# Fitting a minibinder to a cell wall ligase

A tryptophan on a helix near the end of the target chain marks this site, with hydrophobic neighbours around it and acidic strands nearby. The target is UDP-N-acetylmuramoylalanine--D-glutamate ligase from the Aneurinibacillus group, possibly just one domain of it.

Target sequence: MIFIEFCQSNMALWTKSVFEQLGHDPEWSDAEVMESECLGNCEQCFAQPFAIVEGEVVAADTPDALLTEIRAFIKKKEELDRQWRELGF

Starting binder, 92 residues: SDERELARAFRELRRAVAAGSFAAAKRIADRILAIGDRMVRNSIARAARRMSGGRPSAKERRRLALMERRQRRGMMRRIQPEIVPEMMKLLQ

The two are predicted to dock like this:
Amino acid sequence: MIFIEFCQSNMALWTKSVFEQLGHDPEWSDAEVMESECLGNCEQCFAQPFAIVEGEVVAADTPDALLTEIRAFIKKKEELDRQWRELGF
Amino acid sequence: SDERELARAFRELRRAVAAGSFAAAKRIADRILAIGDRMVRNSIARAARRMSGGRPSAKERRRLALMERRQRRGMMRRIQPEIVPEMMKLLQ
Repeated sequence: MIFIEFCQSNMALWTKSVFEQLGHDPEWSDAEVMESECLGNCEQCFAQPFAIVEGEVVAADTPDALLTEIRAFIKKKEELDRQWRELGF
Repeated sequence: SDERELARAFRELRRAVAAGSFAAAKRIADRILAIGDRMVRNSIARAARRMSGGRPSAKERRRLALMERRQRRGMMRRIQPEIVPEMMKLLQ
């Protein structure tokens, strides 16, 4: 399960569509998408679209670019997890 | 310090891989995971001691659990990229 968190203030300005697309995307049913009042990133809340993906801040210039980066992160994590299991972990 | 111990263990891992020993590399990787686990546990214990004299409320316990989850994921993001490419060389 992959945790993706959005800040309410950032969603009001930019990422509402990203939040909704991830939450309704059946391809990403293994992701838990969450909304929080404050994520402690106030400087970024008003500067650009962002999310916290597995504890890492992911930011982009547009909501569509953010969605693309989040999807790339998820795919990379899935491949890393596959390799991890192959090594015997 | 734990940071120096972790850095040293990564170097040992690379040497074990260069020597062609999966068993040695796996033992060192397991030690790296243990160091990372200890670093997170110690960080959370320090945070808990700062809360209500070490007896956190229900709200504080939920915050500690979220903090721990985030730190464990962050530690794995540090560790896995150092281990996986090296040890995959030994499976080829």

All structures and binding changes here come from computation, with nothing measured in a laboratory. Each step makes swaps in the parent sequence, meaning the best binder so far.

## Step 1

What does R63E+R77Y do in the binder's third helix?

Prediction: Affinity is expected to rise, and both swaps carry forward. Binder Arg77 paired with target Glu56 and hydrogen-bonded to the Glu54 backbone. Tyr77 instead lies against target Glu56, Phe73 and Leu80 and hydrogen-bonds to Lys76, while binder Gly74 takes up a backbone bond to target Glu54. The ring plausibly suits this partly hydrophobic patch, though the swap at 63, which has no steady contact, may contribute.

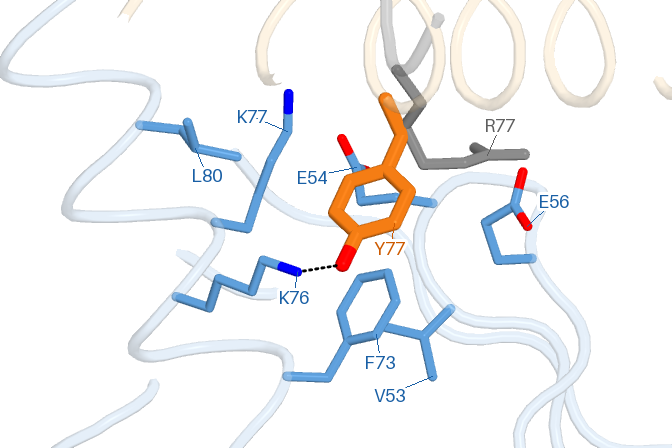
R77Y near target Glu56, Phe73, Lys76 and Leu80, with the old side chain gray, the new one orange and target residues blue. These views use one predicted model apiece and draw its polar contacts as dashes; only those that persist from model to model count as bonds in the text.

## Step 2

Does Q71N+E82R matter?

Prediction: The pair is superior by the score and joins the parent sequence. Neither third-helix position steadily touches the target before or after, so contacts do not explain the gain.

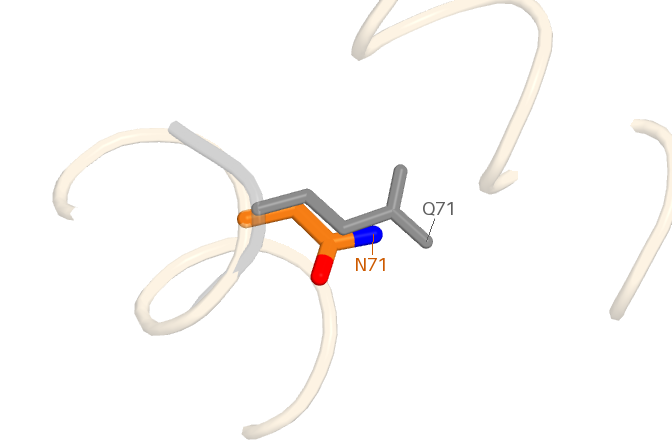
Q71N, with no target residue close enough to draw.

## Step 3

How does R73N+Y77E fare?

Prediction: Computed affinity falls sharply. Binder Arg73 reached target Met1 and Phe3 and formed a salt bridge with Glu54; Asn73 merely rests against Glu54. Binder Glu77 pairs with target Lys77 but gives up Leu80 and Lys76. Losing either the long cation or the ring could be responsible.

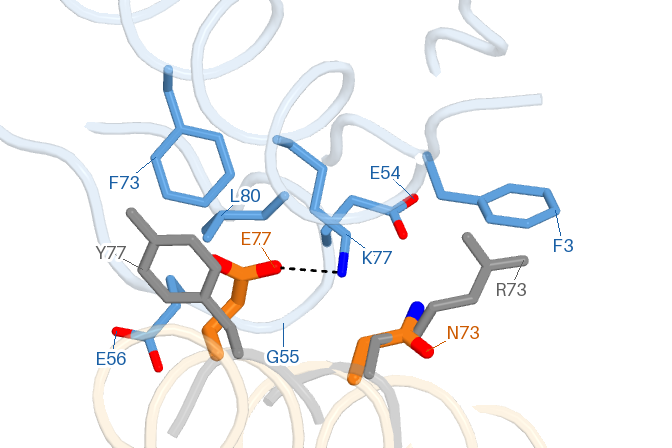
R73N+Y77E near target Phe3, Glu54, Phe73 and Lys77.

## Step 4

What follows from R78T+Q80R?

Prediction: The calculation strongly disfavors it. Binder Gln80 hydrogen-bonded to target Lys77 and Asp81; Arg80 forms a salt bridge with Asp81 and stays against Trp84. Binder Met76 and Tyr77 lose some packing, perhaps because the bulky arginine shifts the helix. Position 78 makes no steady contact, but threonine there could weaken the helix.

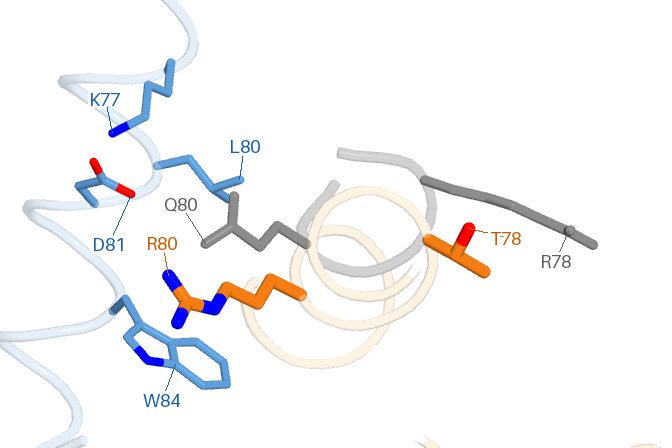
R78T+Q80R with target Lys77, Leu80, Asp81 and Trp84.

## Step 5

What happens with two new rings, L33F+V84Y?

Prediction: They are expected to reduce affinity greatly. Binder Leu33 touched target Trp84 and Phe89, while binder Val84 nestled among target Leu80, Gln83, Trp84 and Leu87. The variant cannot be placed reliably on the target, so crowding is only a guess.

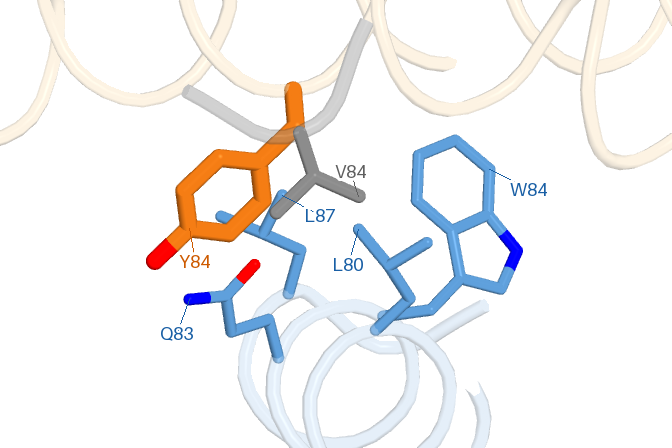
V84Y among target Leu80, Gln83, Trp84 and Leu87.

## Step 6

How does R70H+V84L compare?

Prediction: It is far inferior by the score. Binder Leu84 meets the same residues as valine, but His70 loses arginine's salt bridge to target Glu5 and its contact with Ile52. A shorter, mostly neutral histidine probably serves that acid poorly, although leucine's extra bulk may also cost something.

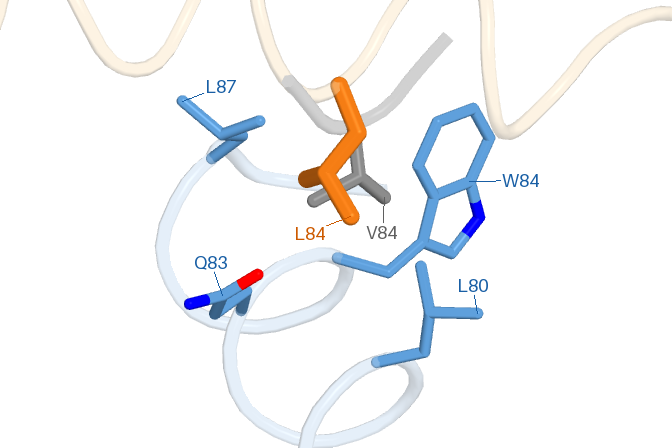
V84L beside target Leu80, Gln83, Trp84 and Leu87.

## Step 7

What is the effect of Q80K+P81S?

Prediction: The calculation favors it, making this the parent sequence. Binder Lys80 trades glutamine's hydrogen bonds for a salt bridge to target Asp81 and lies along Leu80 and Trp84. Binder Ser81 only grazes target Leu80, where proline packed, and binder Arg78 now pairs with target Glu56. Both the added charge and removing a proline from the helix may help.

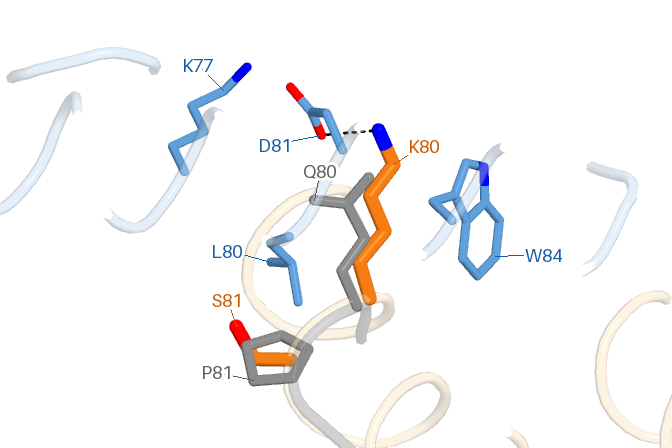
Q80K+P81S near target Lys77, Leu80, Asp81 and Trp84.

## Step 8

What does K26I+L33M do in the second helix?

Prediction: Modelled affinity hardly moves, so the parent sequence stays. Binder position 26 still touches target Phe89, and 33 still touches Trp84 and Phe89. These rings seem to accept more than one shape of nonpolar surface.

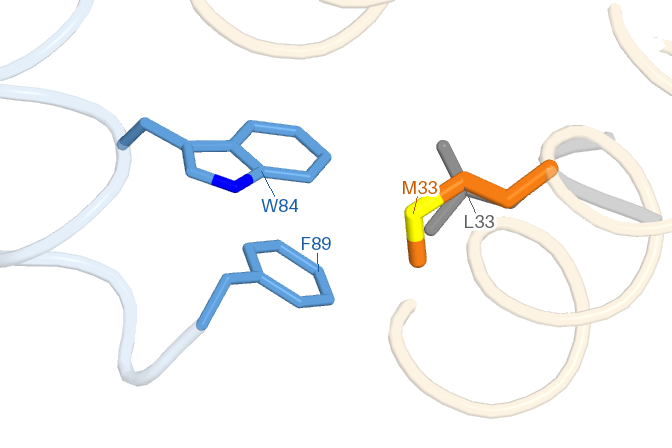
L33M beside target Trp84 and Phe89.

## Step 9

Where does G74N+L91Y lead?

Prediction: Expected affinity drops steeply. Binder Asn74 touches target Gly55 but lacks glycine's backbone hydrogen bond to Glu54. Binder Tyr91 keeps target Leu87 and loses Glu86, and binder Arg69 and Arg73 shed contacts too. Glycine may permit a close approach, though its role is not isolated.

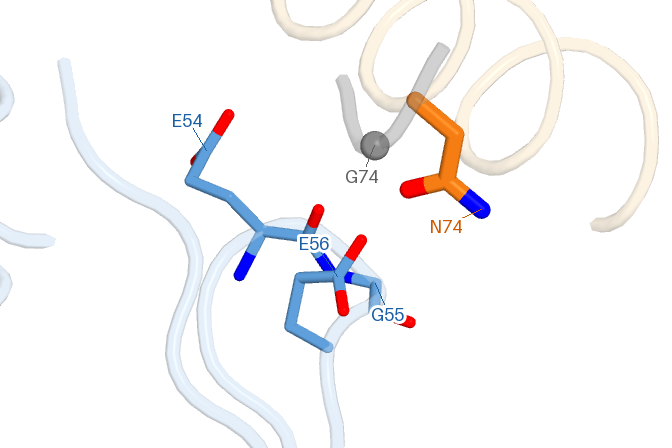
G74N near target Glu54, Gly55 and Glu56.

## Step 10

Does D30R+I79L shift the balance?

Prediction: The calculation has no clear preference, and neither swap is kept. Binder position 30 only brushes target Phe89 with either charge, and 79 has no steady contact. Binder Lys26 gains a hydrogen bond to target Gly88, while binder Lys80 loses its salt bridge.

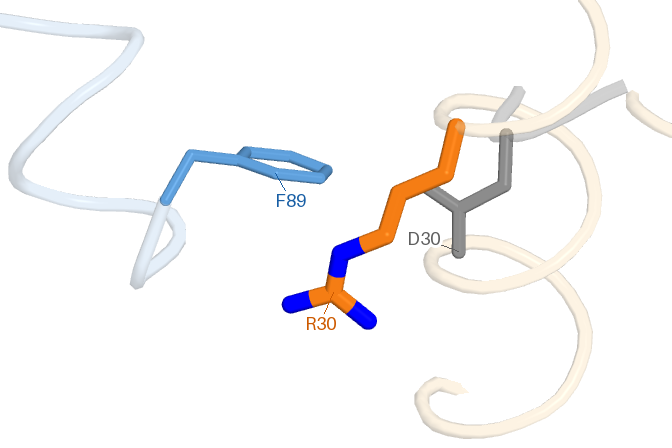
D30R near target Phe89.

## Step 11

And with serine instead, in D30R+I79S?

Prediction: It is about level by the score, leaving the parent sequence in place. Binder Arg30 again skims target Phe89, and binder Ser79 finds no steady partner. Position 79 appears indifferent to polarity.

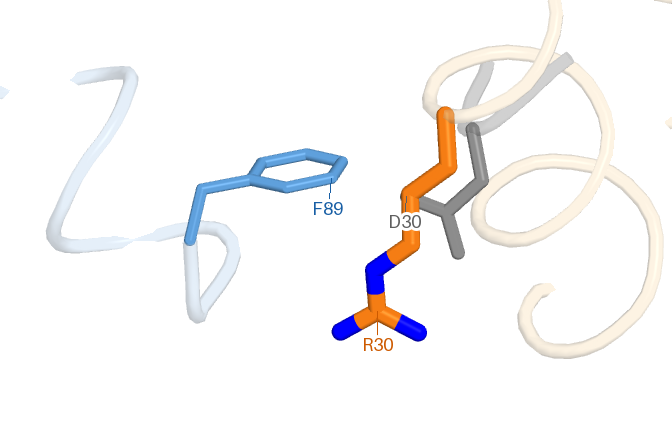
D30R shown with target Phe89.

## Step 12

What comes of K80W+S81K?

Prediction: The pair is expected to reduce affinity. Binder Trp80 touches target Leu80, Asp81 and Trp84 but cannot form lysine's salt bridge. Binder Lys81, like serine, scarcely reaches target Leu80. Bulk may matter as well as charge, since step 10 lost that bridge without an overall penalty.

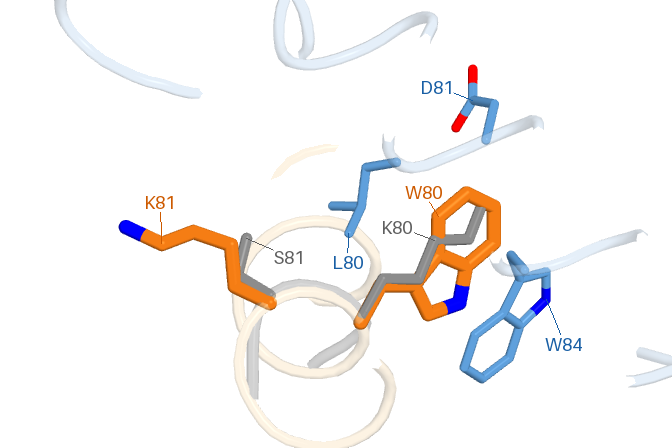
K80W+S81K beside target Leu80, Asp81 and Trp84.

## Step 13

How does K59I+I83M perform?

Prediction: Computed affinity is essentially unchanged, and the swaps are dropped. Binder Ile59 loses only lysine's glancing contact with target Glu37. Binder Met83 meets target Trp84 as isoleucine did, apparently an even hydrophobic exchange.

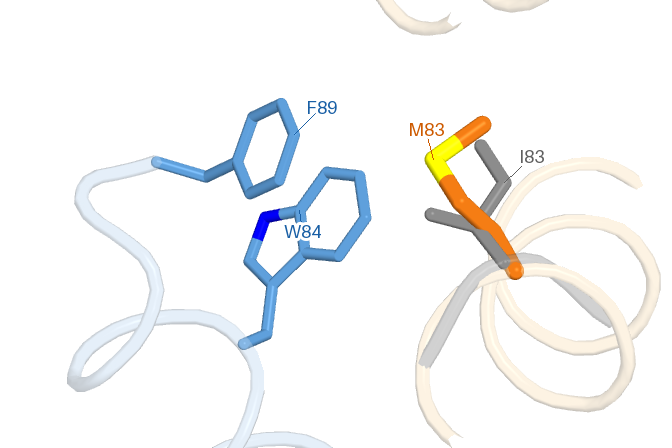
I83M near target Trp84 and Phe89.

## Step 14

What do the amides of R78N+M88Q bring?

Prediction: They are neither favored nor disfavored by the calculation, and are not retained. Binder Asn78 replaces a salt bridge to target Glu56 with a hydrogen bond. Binder Gln88 only grazes target Leu87, where methionine packed, suggesting that neither original contact is essential.

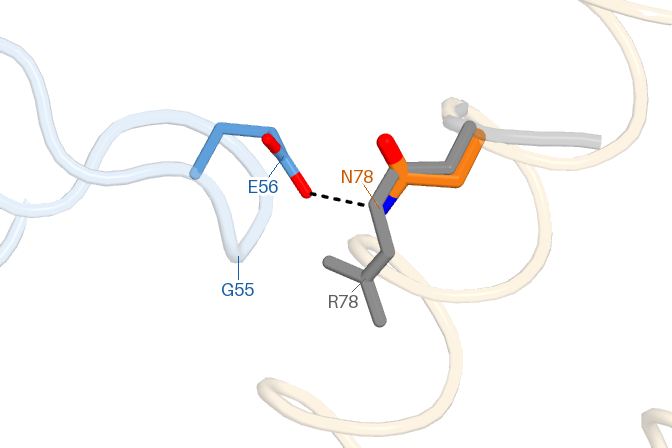
R78N beside target Gly55 and Glu56.

## Step 15

What about D30F+M88Y?

Prediction: Expected affinity holds about steady, so the parent sequence remains. Binder Phe30 settles against target Phe89, and binder Tyr88 adds target Gln83 and a hydrogen bond to Glu86. Binder Phe22, Leu33 and Leu91 each lose a contact, which may offset those gains.

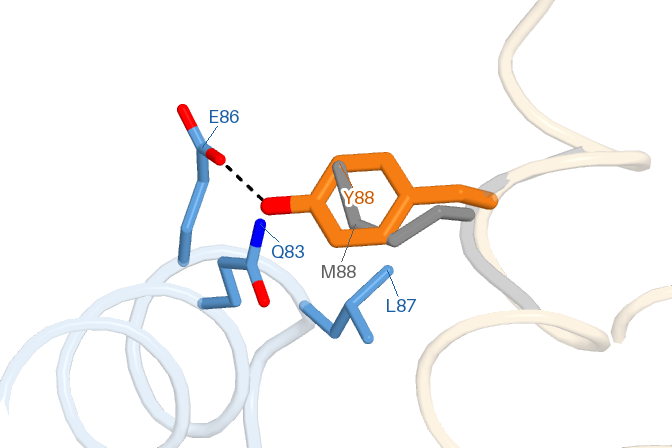
M88Y near target Gln83, Glu86 and Leu87.

## Step 16

How does F22Y+I79L turn out?

Prediction: It roughly ties by the score and is not adopted. Binder Tyr22 exchanges phenylalanine's packing against target Leu87 for a hydrogen bond to its backbone, seemingly a fair trade. Binder position 79 still has no steady contact.

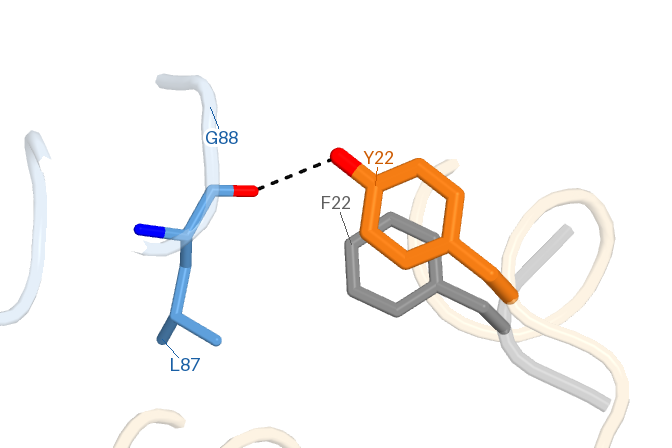
F22Y beside target Leu87 and Gly88.

## What this target wants

The best design comes from step 7 and carries R63E+Q71N+R77Y+Q80K+P81S+E82R. Its predicted affinity is far above that of the start, and its interface is modelled with confidence.

Final sequence: SDERELARAFRELRRAVAAGSFAAAKRIADRILAIGDRMVRNSIARAARRMSGGRPSAKERRELALMERRNRRGMMYRIKSRIVPEMMKLLQ

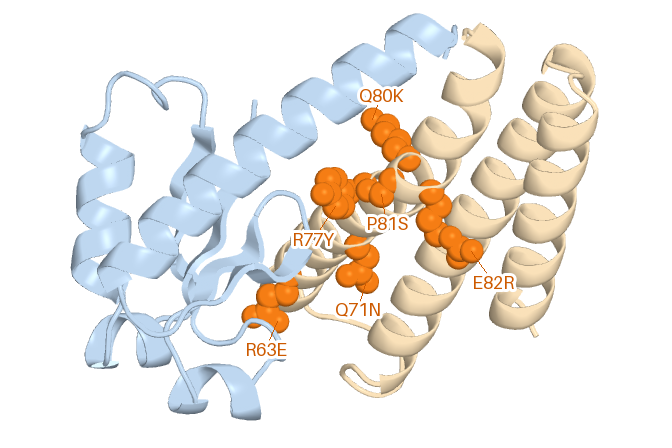
The final complex, with the target pale blue, the binder pale orange and side chains that differ from the start as orange spheres.

The predictions favor a nonpolar cover over target Trp84, Leu87 and Phe89, with compact binder Val84 at its centre and Phe22, Ala29, Leu33, Ile83, Met87 and Leu91 around it. Binder positions 22, 26, 30, 33, 79, 83 and 88 each tolerate some variation.

Along the acidic strands, they favor long cations: binder Arg69, Arg70 and Arg73 pair with target Glu32, Glu5 and Glu54, while binder Gly74 bonds backbone to backbone. Between these patches, the favored design has an aromatic Tyr77 against target Phe73 and Leu80, and a slender Lys80 reaching target Asp81, followed by serine in place of proline.

The calculations argue against shortening binder Arg70 or Arg73, enlarging Gly74 or Val84, putting an acid at 77, or placing arginine or tryptophan at 80. Each of these cautions is inferred from paired swaps.